# Fitting a minibinder to a RelE/ParE family toxin

A surface that mixes oily and charged side chains poses a chemical problem: a binder must cover the hydrophobic groups without stranding the charged ones away from water. The target here, a type II toxin-antitoxin system RelE/ParE family toxin from Myroides, presented such a surface on its helices and neighboring strands. All structures and outcomes below are computed predictions, untested by experiment.

Target sequence: MNYTKNMTYNIVILPSAIHDLDAIFEYYFLISKRILNSFKKEFDKTLKVLKSNPFFQIRYNDIRAISIKKFPYVIFFRVDPYKQMIHIVAVFNTSQNSDKYPV

Starting 94-residue binder: EPITFDEFLSLMERELGAMSSSDPKTLLRIFRLLRRRYLNYKYNDAPNPDDEDAARRAEEAYDEILDELFEIKKEVRRERRRRRRRRRRRRRRA

Predicted structure:
Amino acid sequence: MNYTKNMTYNIVILPSAIHDLDAIFEYYFLISKRILNSFKKEFDKTLKVLKSNPFFQIRYNDIRAISIKKFPYVIFFRVDPYKQMIHIVAVFNTSQNSDKYPV
Amino acid sequence: EPITFDEFLSLMERELGAMSSSDPKTLLRIFRLLRRRYLNYKYNDAPNPDDEDAARRAEEAYDEILDELFEIKKEVRRERRRRRRRRRRRRRRA
């Protein structure tokens, strides 16, 4: 199997972000499996964007942010350019108070 | 560290086995554990993302787990209703 590694970053979703995703999956599963699948698709698309270009504007404490299309969520992440790693730290609802954003 | 698909299935089967002996509090813990194992497998532990068959099989395994969780919730609700009916009948005395 051959895959392209040019200008790509590896993603690790930290336990805090797994916790956020767990809550989001439970929420959308209770509403509609179809909507849950749409969220999964948009989340995966957003990760693909990050893997090719993660250098979005820093918001605070070296944390960057990218919005998920069609859904009211923002992914917060850090970039380690030396190891070519992206650490997903949180997935937050955009209607939340900014005081609840991750450190 | 990535895990193989067979290792993922083994972990899921072990947690499902534990559900058969469980009270409601333990069932909620197991629900979250199974979902977290799936999320970690899909995004952190799964092998090469170019392997579309492995990704499809993981999604199918998760869907099966969701269906099992839903069926267990239904059985817990049926059992609570049966226990309430039995208590009402036992309190009546002839």

The starting design met the target mainly through its second helix, with help from its third. Each trial made substitutions in the binder and was compared with the baseline, the best design up to that point.

## 1. Arg35Val + Arg90Pro + Ala94Arg

Predicted binding was much stronger, and this variant became the baseline. Arg35, in helix 2, had formed salt bridges with target Asp22 and Glu26 while lying against Phe25. Valine kept only the Phe25 contact, and binder Leu27, Leu28 and Phe31 newly reached the target. A smaller hydrophobic residue may have let the helix settle closer. Positions 90 and 94 made no lasting contact, although their contribution could not be separated.

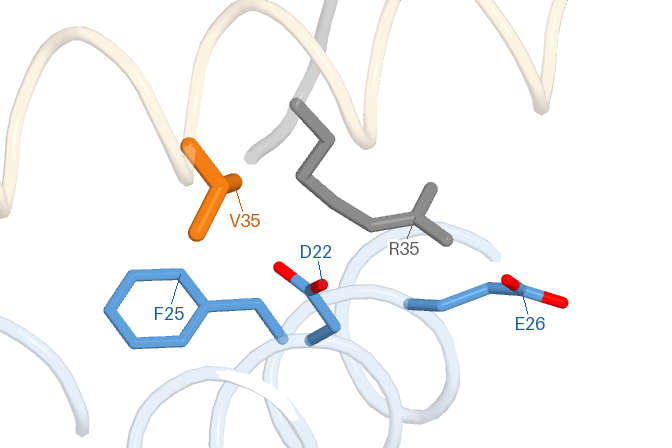
Arg35Val beside target Asp22, Phe25 and Glu26, with the old side chain gray, the new one orange and target residues blue. In every panel, a dashed line is a polar contact in that particular model; the text counts only contacts that most of the models share.

## 2. Leu27Met + Leu69Lys + Lys73Arg

This combination was predicted to be severely damaging, so the baseline stayed. All three original residues had touched target Phe29, and Lys73 had also hydrogen-bonded to the target backbone there. The binder moved and none of the replacements held contact, suggesting that the cluster around this ring mattered.

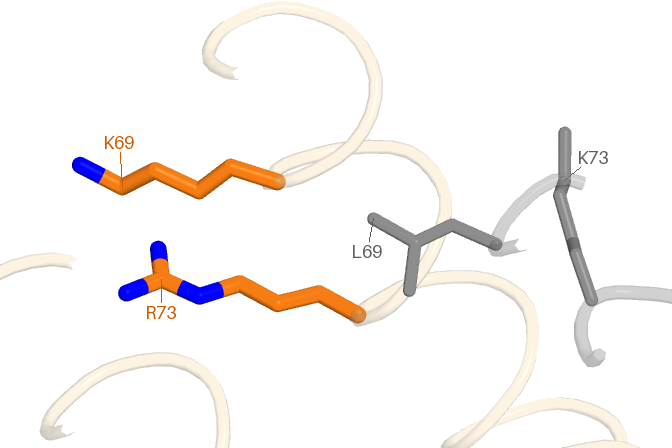
Lys73Arg and Leu69Lys, with the old binder overlaid on the new pose and no target residue near enough to draw.

## 3. Glu59Met + Tyr62Phe + Leu69Ala

These helix 3 substitutions were predicted to be advantageous and were carried forward. Glu59 had paired with target Lys40 but also sat near the like-charged Asp44. Methionine made no steady contact, so relief of repulsion may have outweighed the lost salt bridge. Phe62 only grazed target Lys40, while Ala69 still reached Phe29. No single substitution could be credited.

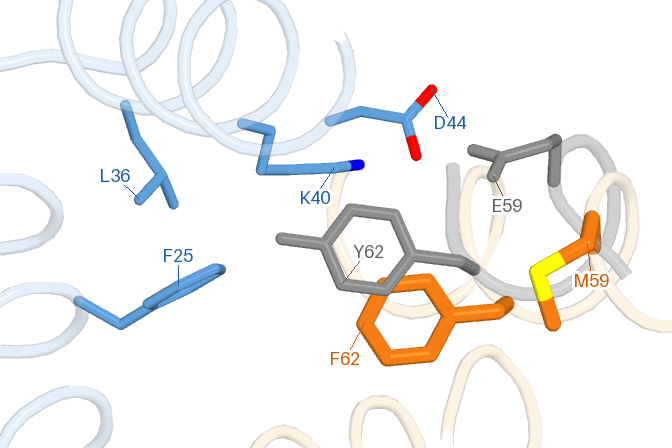
Tyr62Phe and Glu59Met near target Phe25, Leu36, Lys40 and Asp44.

## 4. Leu39Lys

Predicted binding became far weaker, and leucine was retained. From helix 2, Leu39 had nestled against target Ile18, Leu21 and Phe25, whereas lysine reached only Ile18. This hydrophobic patch probably could not repay the cost of drawing a charge out of water.

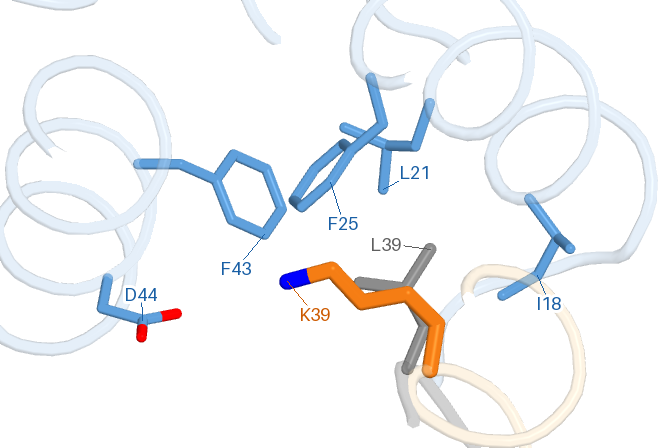
Leu39Lys among target Ile18, Leu21, Phe25, Phe43 and Asp44.

## 5. Arg36Ser + Lys42Phe + Phe70Asn

The model rated this set as highly damaging, and it was dropped. The salt bridges from binder Arg36 to target Asp22 and from binder Lys42 to target Asp44 disappeared. Asn70 lost the hold that phenylalanine had on target Phe29, Ser32, Lys33 and Leu36, and the binder repositioned. Any of these losses could have contributed.

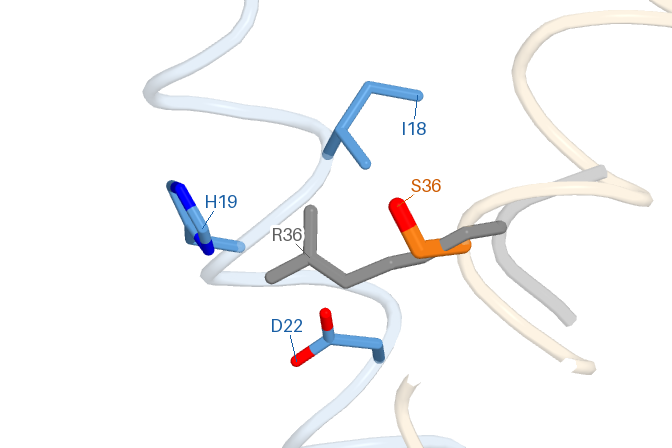
Arg36Ser beside target Ile18, His19 and Asp22.

## 6. Phe31Leu + Tyr38Ile + Phe70Arg

Much weaker predicted binding left the baseline unchanged. The three binder rings had together covered target Phe25, Phe29 and Leu36. Their replacements made no stable contacts in an altered binding mode, consistent with this hydrophobic surface needing broad coverage.

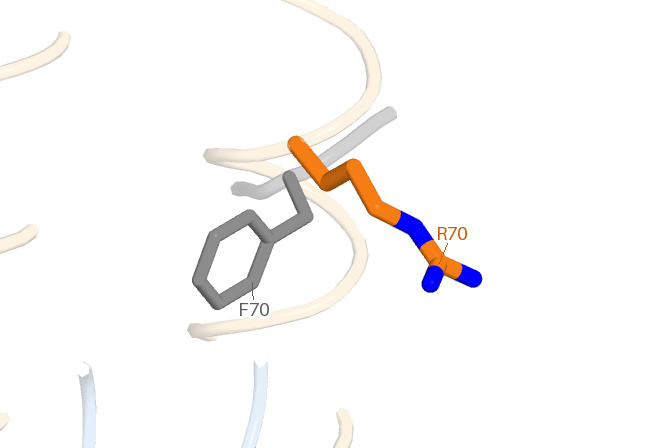
Phe70Arg, with the old binder overlaid on the new pose and no target residue near enough to draw.

## 7. Tyr43Met + Phe70Gly + Lys73Arg

Predicted binding weakened sharply, and the variant was discarded. Binder Tyr43 had rested on target Ile13, Phe43 and Leu47 while hydrogen-bonding to Asp44, a dual role methionine cannot fill. Phe70 and Lys73 had held target Phe29 at the other end of the site. The variant could not be placed reliably, so its contacts were unknown.

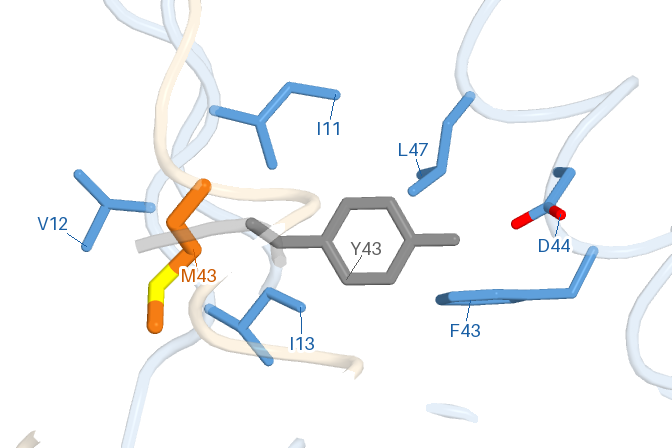
Tyr43Met near target Ile11, Val12, Ile13, Phe43, Asp44 and Leu47.

## 8. Phe31Ser + Arg32Asn + Ala69Ile

These substitutions were predicted to be very damaging and were not kept. Phe31 had spanned target Phe25, Glu26, Phe29 and Leu36, but serine reached only Phe29. Asn32 gave up the salt bridge to target Glu26, while Ile69 still touched Phe29. Losing the ring was a plausible main cause.

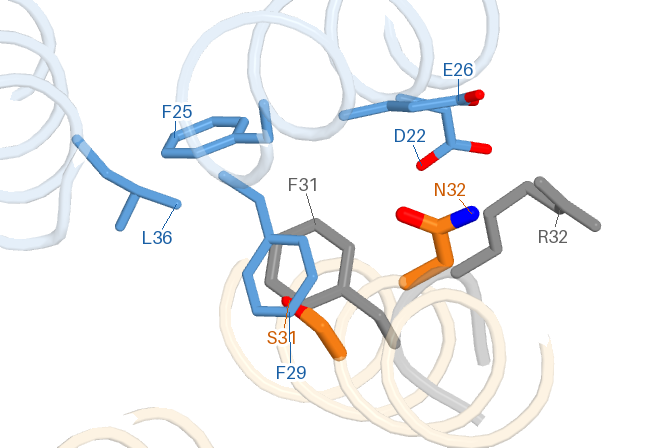
Phe31Ser and Arg32Asn facing target Asp22, Phe25, Glu26, Phe29 and Leu36.

## 9. Arg32Tyr + Asp67Ser + Arg77Asn

The set was predicted to be tolerated, without displacing the baseline. Tyr32 lay against target Asp22 and Glu26, exchanging the Glu26 salt bridge for a hydrogen bond. Ser67 lost the charge pairing with target Lys33, and Asn77 lost a hydrogen bond to the target's Leu30 backbone. These interactions therefore seemed replaceable.

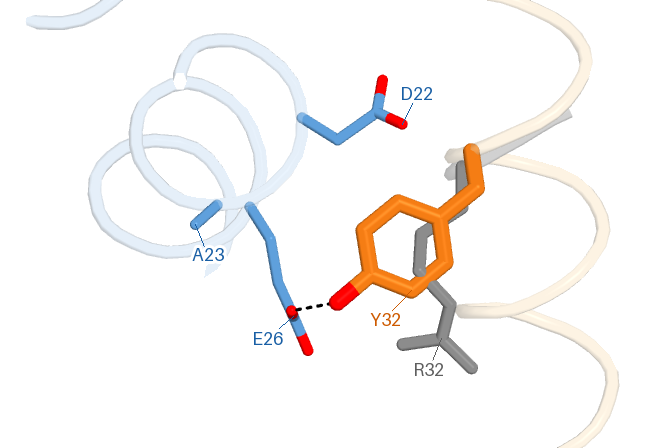
Arg32Tyr beside target Asp22, Ala23 and Glu26.

## 10. Arg36His + Phe62Ile + Ala69Leu

Predicted binding was weaker, so the baseline stood. His36 still touched target Ile18 and Asp22, with a hydrogen bond replacing the salt bridge. Ile62 lost a marginal contact with target Lys40, and Leu69 remained against Phe29. These modest changes did not clearly explain the decline.

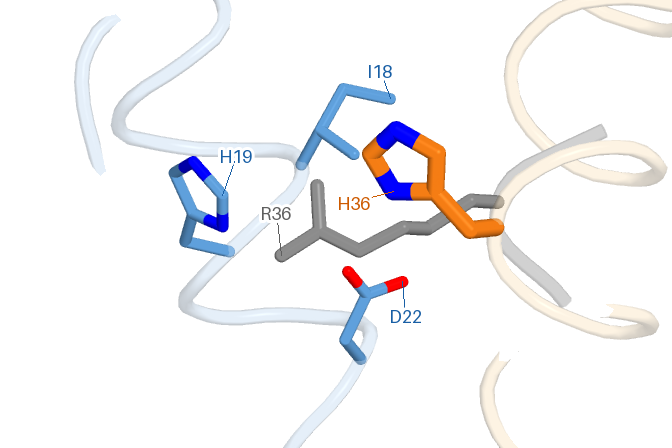
Arg36His beside target Ile18, His19 and Asp22.

## 11. Thr26Ser

Predicted binding was essentially unchanged, and threonine stayed. Neither side chain at this helix 2 position engaged the target, so removing a methyl group presumably mattered little.

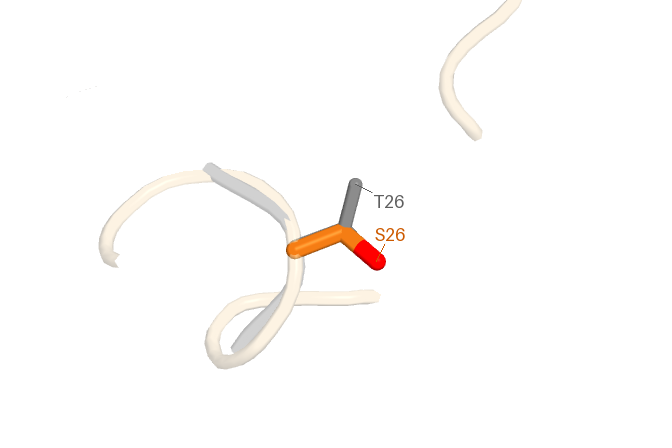
Thr26Ser, with no target residue near enough to draw.

## 12. Phe31Tyr + Arg36Val + Leu66Gln

This combination was predicted to be tolerated but was not adopted. Tyr31 preserved the ring's contacts with target Phe25, Glu26 and Phe29. Gln66 stayed against target Leu36 and added a hydrogen bond to Asn37. Val36 touched target Ile18 and Asp22 without a salt bridge, suggesting that a charge was not essential there.

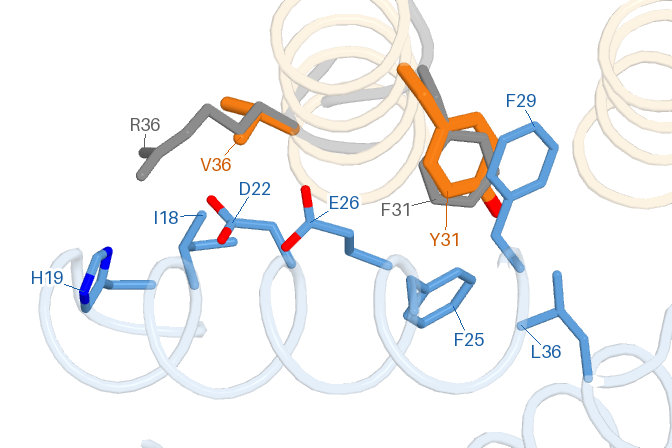
Phe31Tyr and Arg36Val facing target Ile18, His19, Asp22, Phe25, Glu26, Phe29 and Leu36.

## 13. Arg36Lys + Asn44Gly + Asp67Ile

The prediction was for far weaker binding, and the baseline held. No dependable arrangement of the complex emerged. Binder Asn44 had touched target Val12 and Ile13 and hydrogen-bonded to the Ile13 backbone. Since positions 36 and 67 had accepted other substitutions, glycine, which has no side chain and can loosen a helix, was the leading suspect.

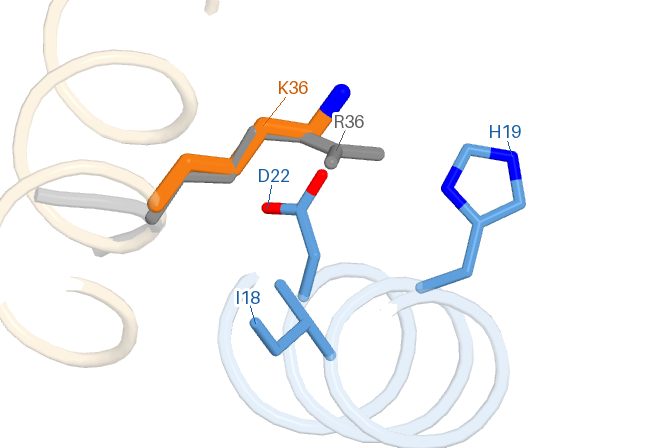
Arg36Lys near target Ile18, His19 and Asp22.

## 14. Leu27Tyr + Ala69Ile + Lys73Ile

Predicted to be strongly damaging, this set was rejected. Tyr27 still met target Phe29, but the binder shifted and both isoleucines lost contact. Isoleucine cannot reproduce the hydrogen bond from Lys73's side chain to the target backbone, which may have contributed.

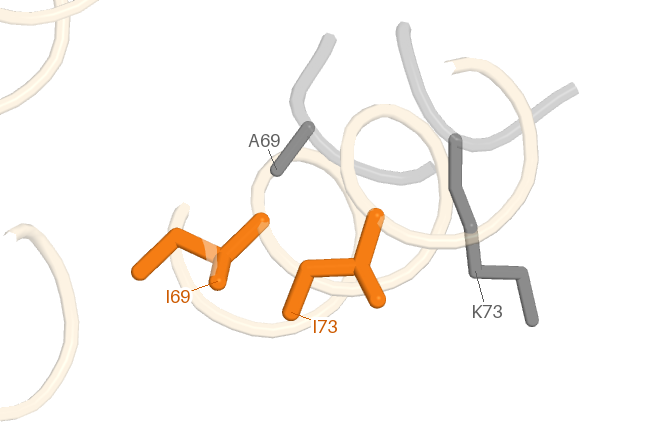
Lys73Ile and Ala69Ile, with the old binder overlaid on the new pose and no target residue near enough to draw.

## 15. Tyr38Glu + Tyr43Lys + Asp67Ser

Predicted binding fell steeply, leaving the baseline in place. The model could not settle on a position for the binder. Asp67Ser had appeared in a tolerated set, which pointed toward the tyrosines: charges now replaced rings that had covered target Phe25 and the hydrophobic patch around Ile13.

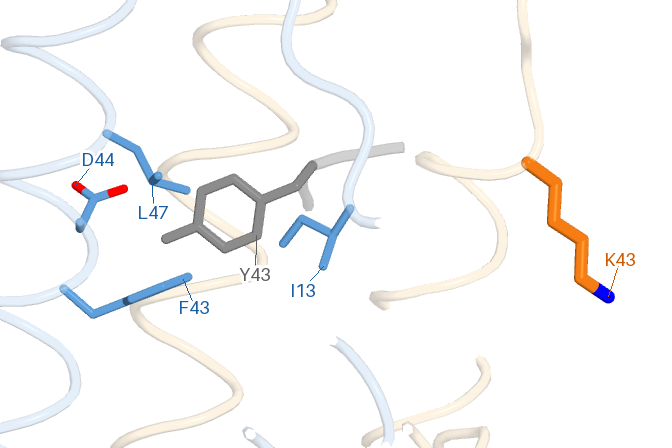
Tyr43Lys near target Ile13, Phe43, Asp44 and Leu47, with the variant overlaid on the earlier design's pose.

## 16. Phe70Leu

This substitution alone was predicted to be severely damaging, and phenylalanine stayed. Leucine kept none of the ring's contacts with target Phe29, Ser32, Lys33 and Leu36, and binder Leu27 and Leu28 also left Phe29. Hydrophobicity alone seemed insufficient. A need for a large, flat side chain would also fit the results with asparagine, arginine and glycine.

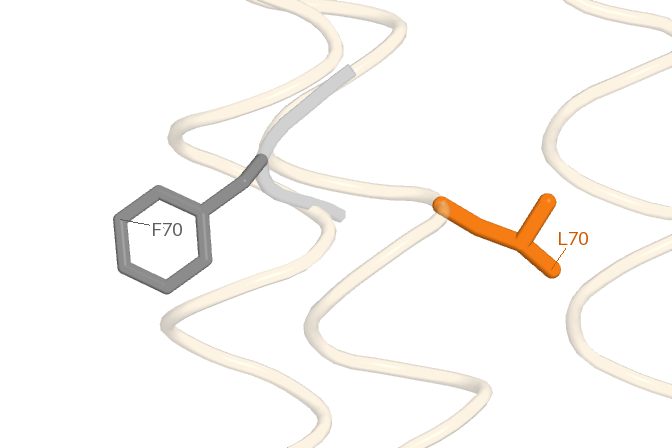
Phe70Leu, with the old binder overlaid on the new pose and no target residue near enough to draw.

## 17. Phe62Met

Methionine was predicted to be advantageous and entered the baseline. Where phenylalanine had only brushed target Lys40, methionine lay against it. Its flexible, unbranched chain may follow the lysine's hydrocarbon stem better than a ring or isoleucine can. Binder Arg32 and Val35 gained contacts, while Tyr38 and Leu39 left target Phe25.

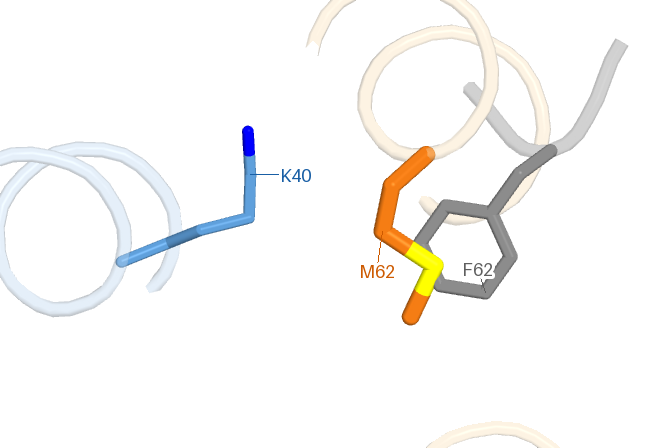
Phe62Met beside target Lys40.

## What this target wants from a binder

The best design came from trial 17 and combined Arg35Val + Glu59Met + Tyr62Met + Leu69Ala + Arg90Pro + Ala94Arg. Its interface was modelled confidently, and predicted binding was far stronger than at the start.

Final sequence: EPITFDEFLSLMERELGAMSSSDPKTLLRIFRLLVRRYLNYKYNDAPNPDDEDAARRAMEAMDEILDEAFEIKKEVRRERRRRRRRRRRPRRRR

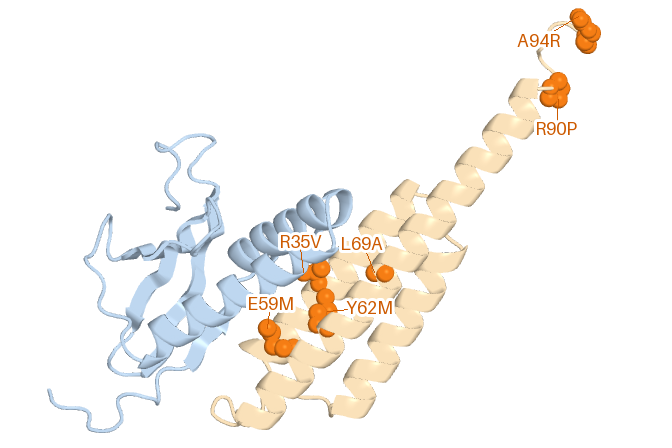
The final complex, with the target pale blue, the binder pale orange and side chains that differ from the start shown as orange spheres.

The predictions favored hydrophobic coverage of target Ile18, Leu21, Phe25, Phe29 and Leu36. Single substitutions gave the firmest support to binder Leu39 and Phe70, and to Met62 against target Lys40. Grouped substitutions suggested an aromatic ring at binder position 31, compact side chains at 35 and 69, and a neutral residue at 59. They also supported keeping binder Tyr43 and Asn44 at target Ile13, and Leu27 and Lys73 at target Phe29.

Binder positions 26, 32, 36, 66, 67 and 77 each accepted at least one alternative, and several salt bridges appeared dispensable. The predictions argued against putting charges into the hydrophobic patches, shrinking the anchoring rings, or removing the hydrogen bonds from Asn44 and Lys73 to the target backbone.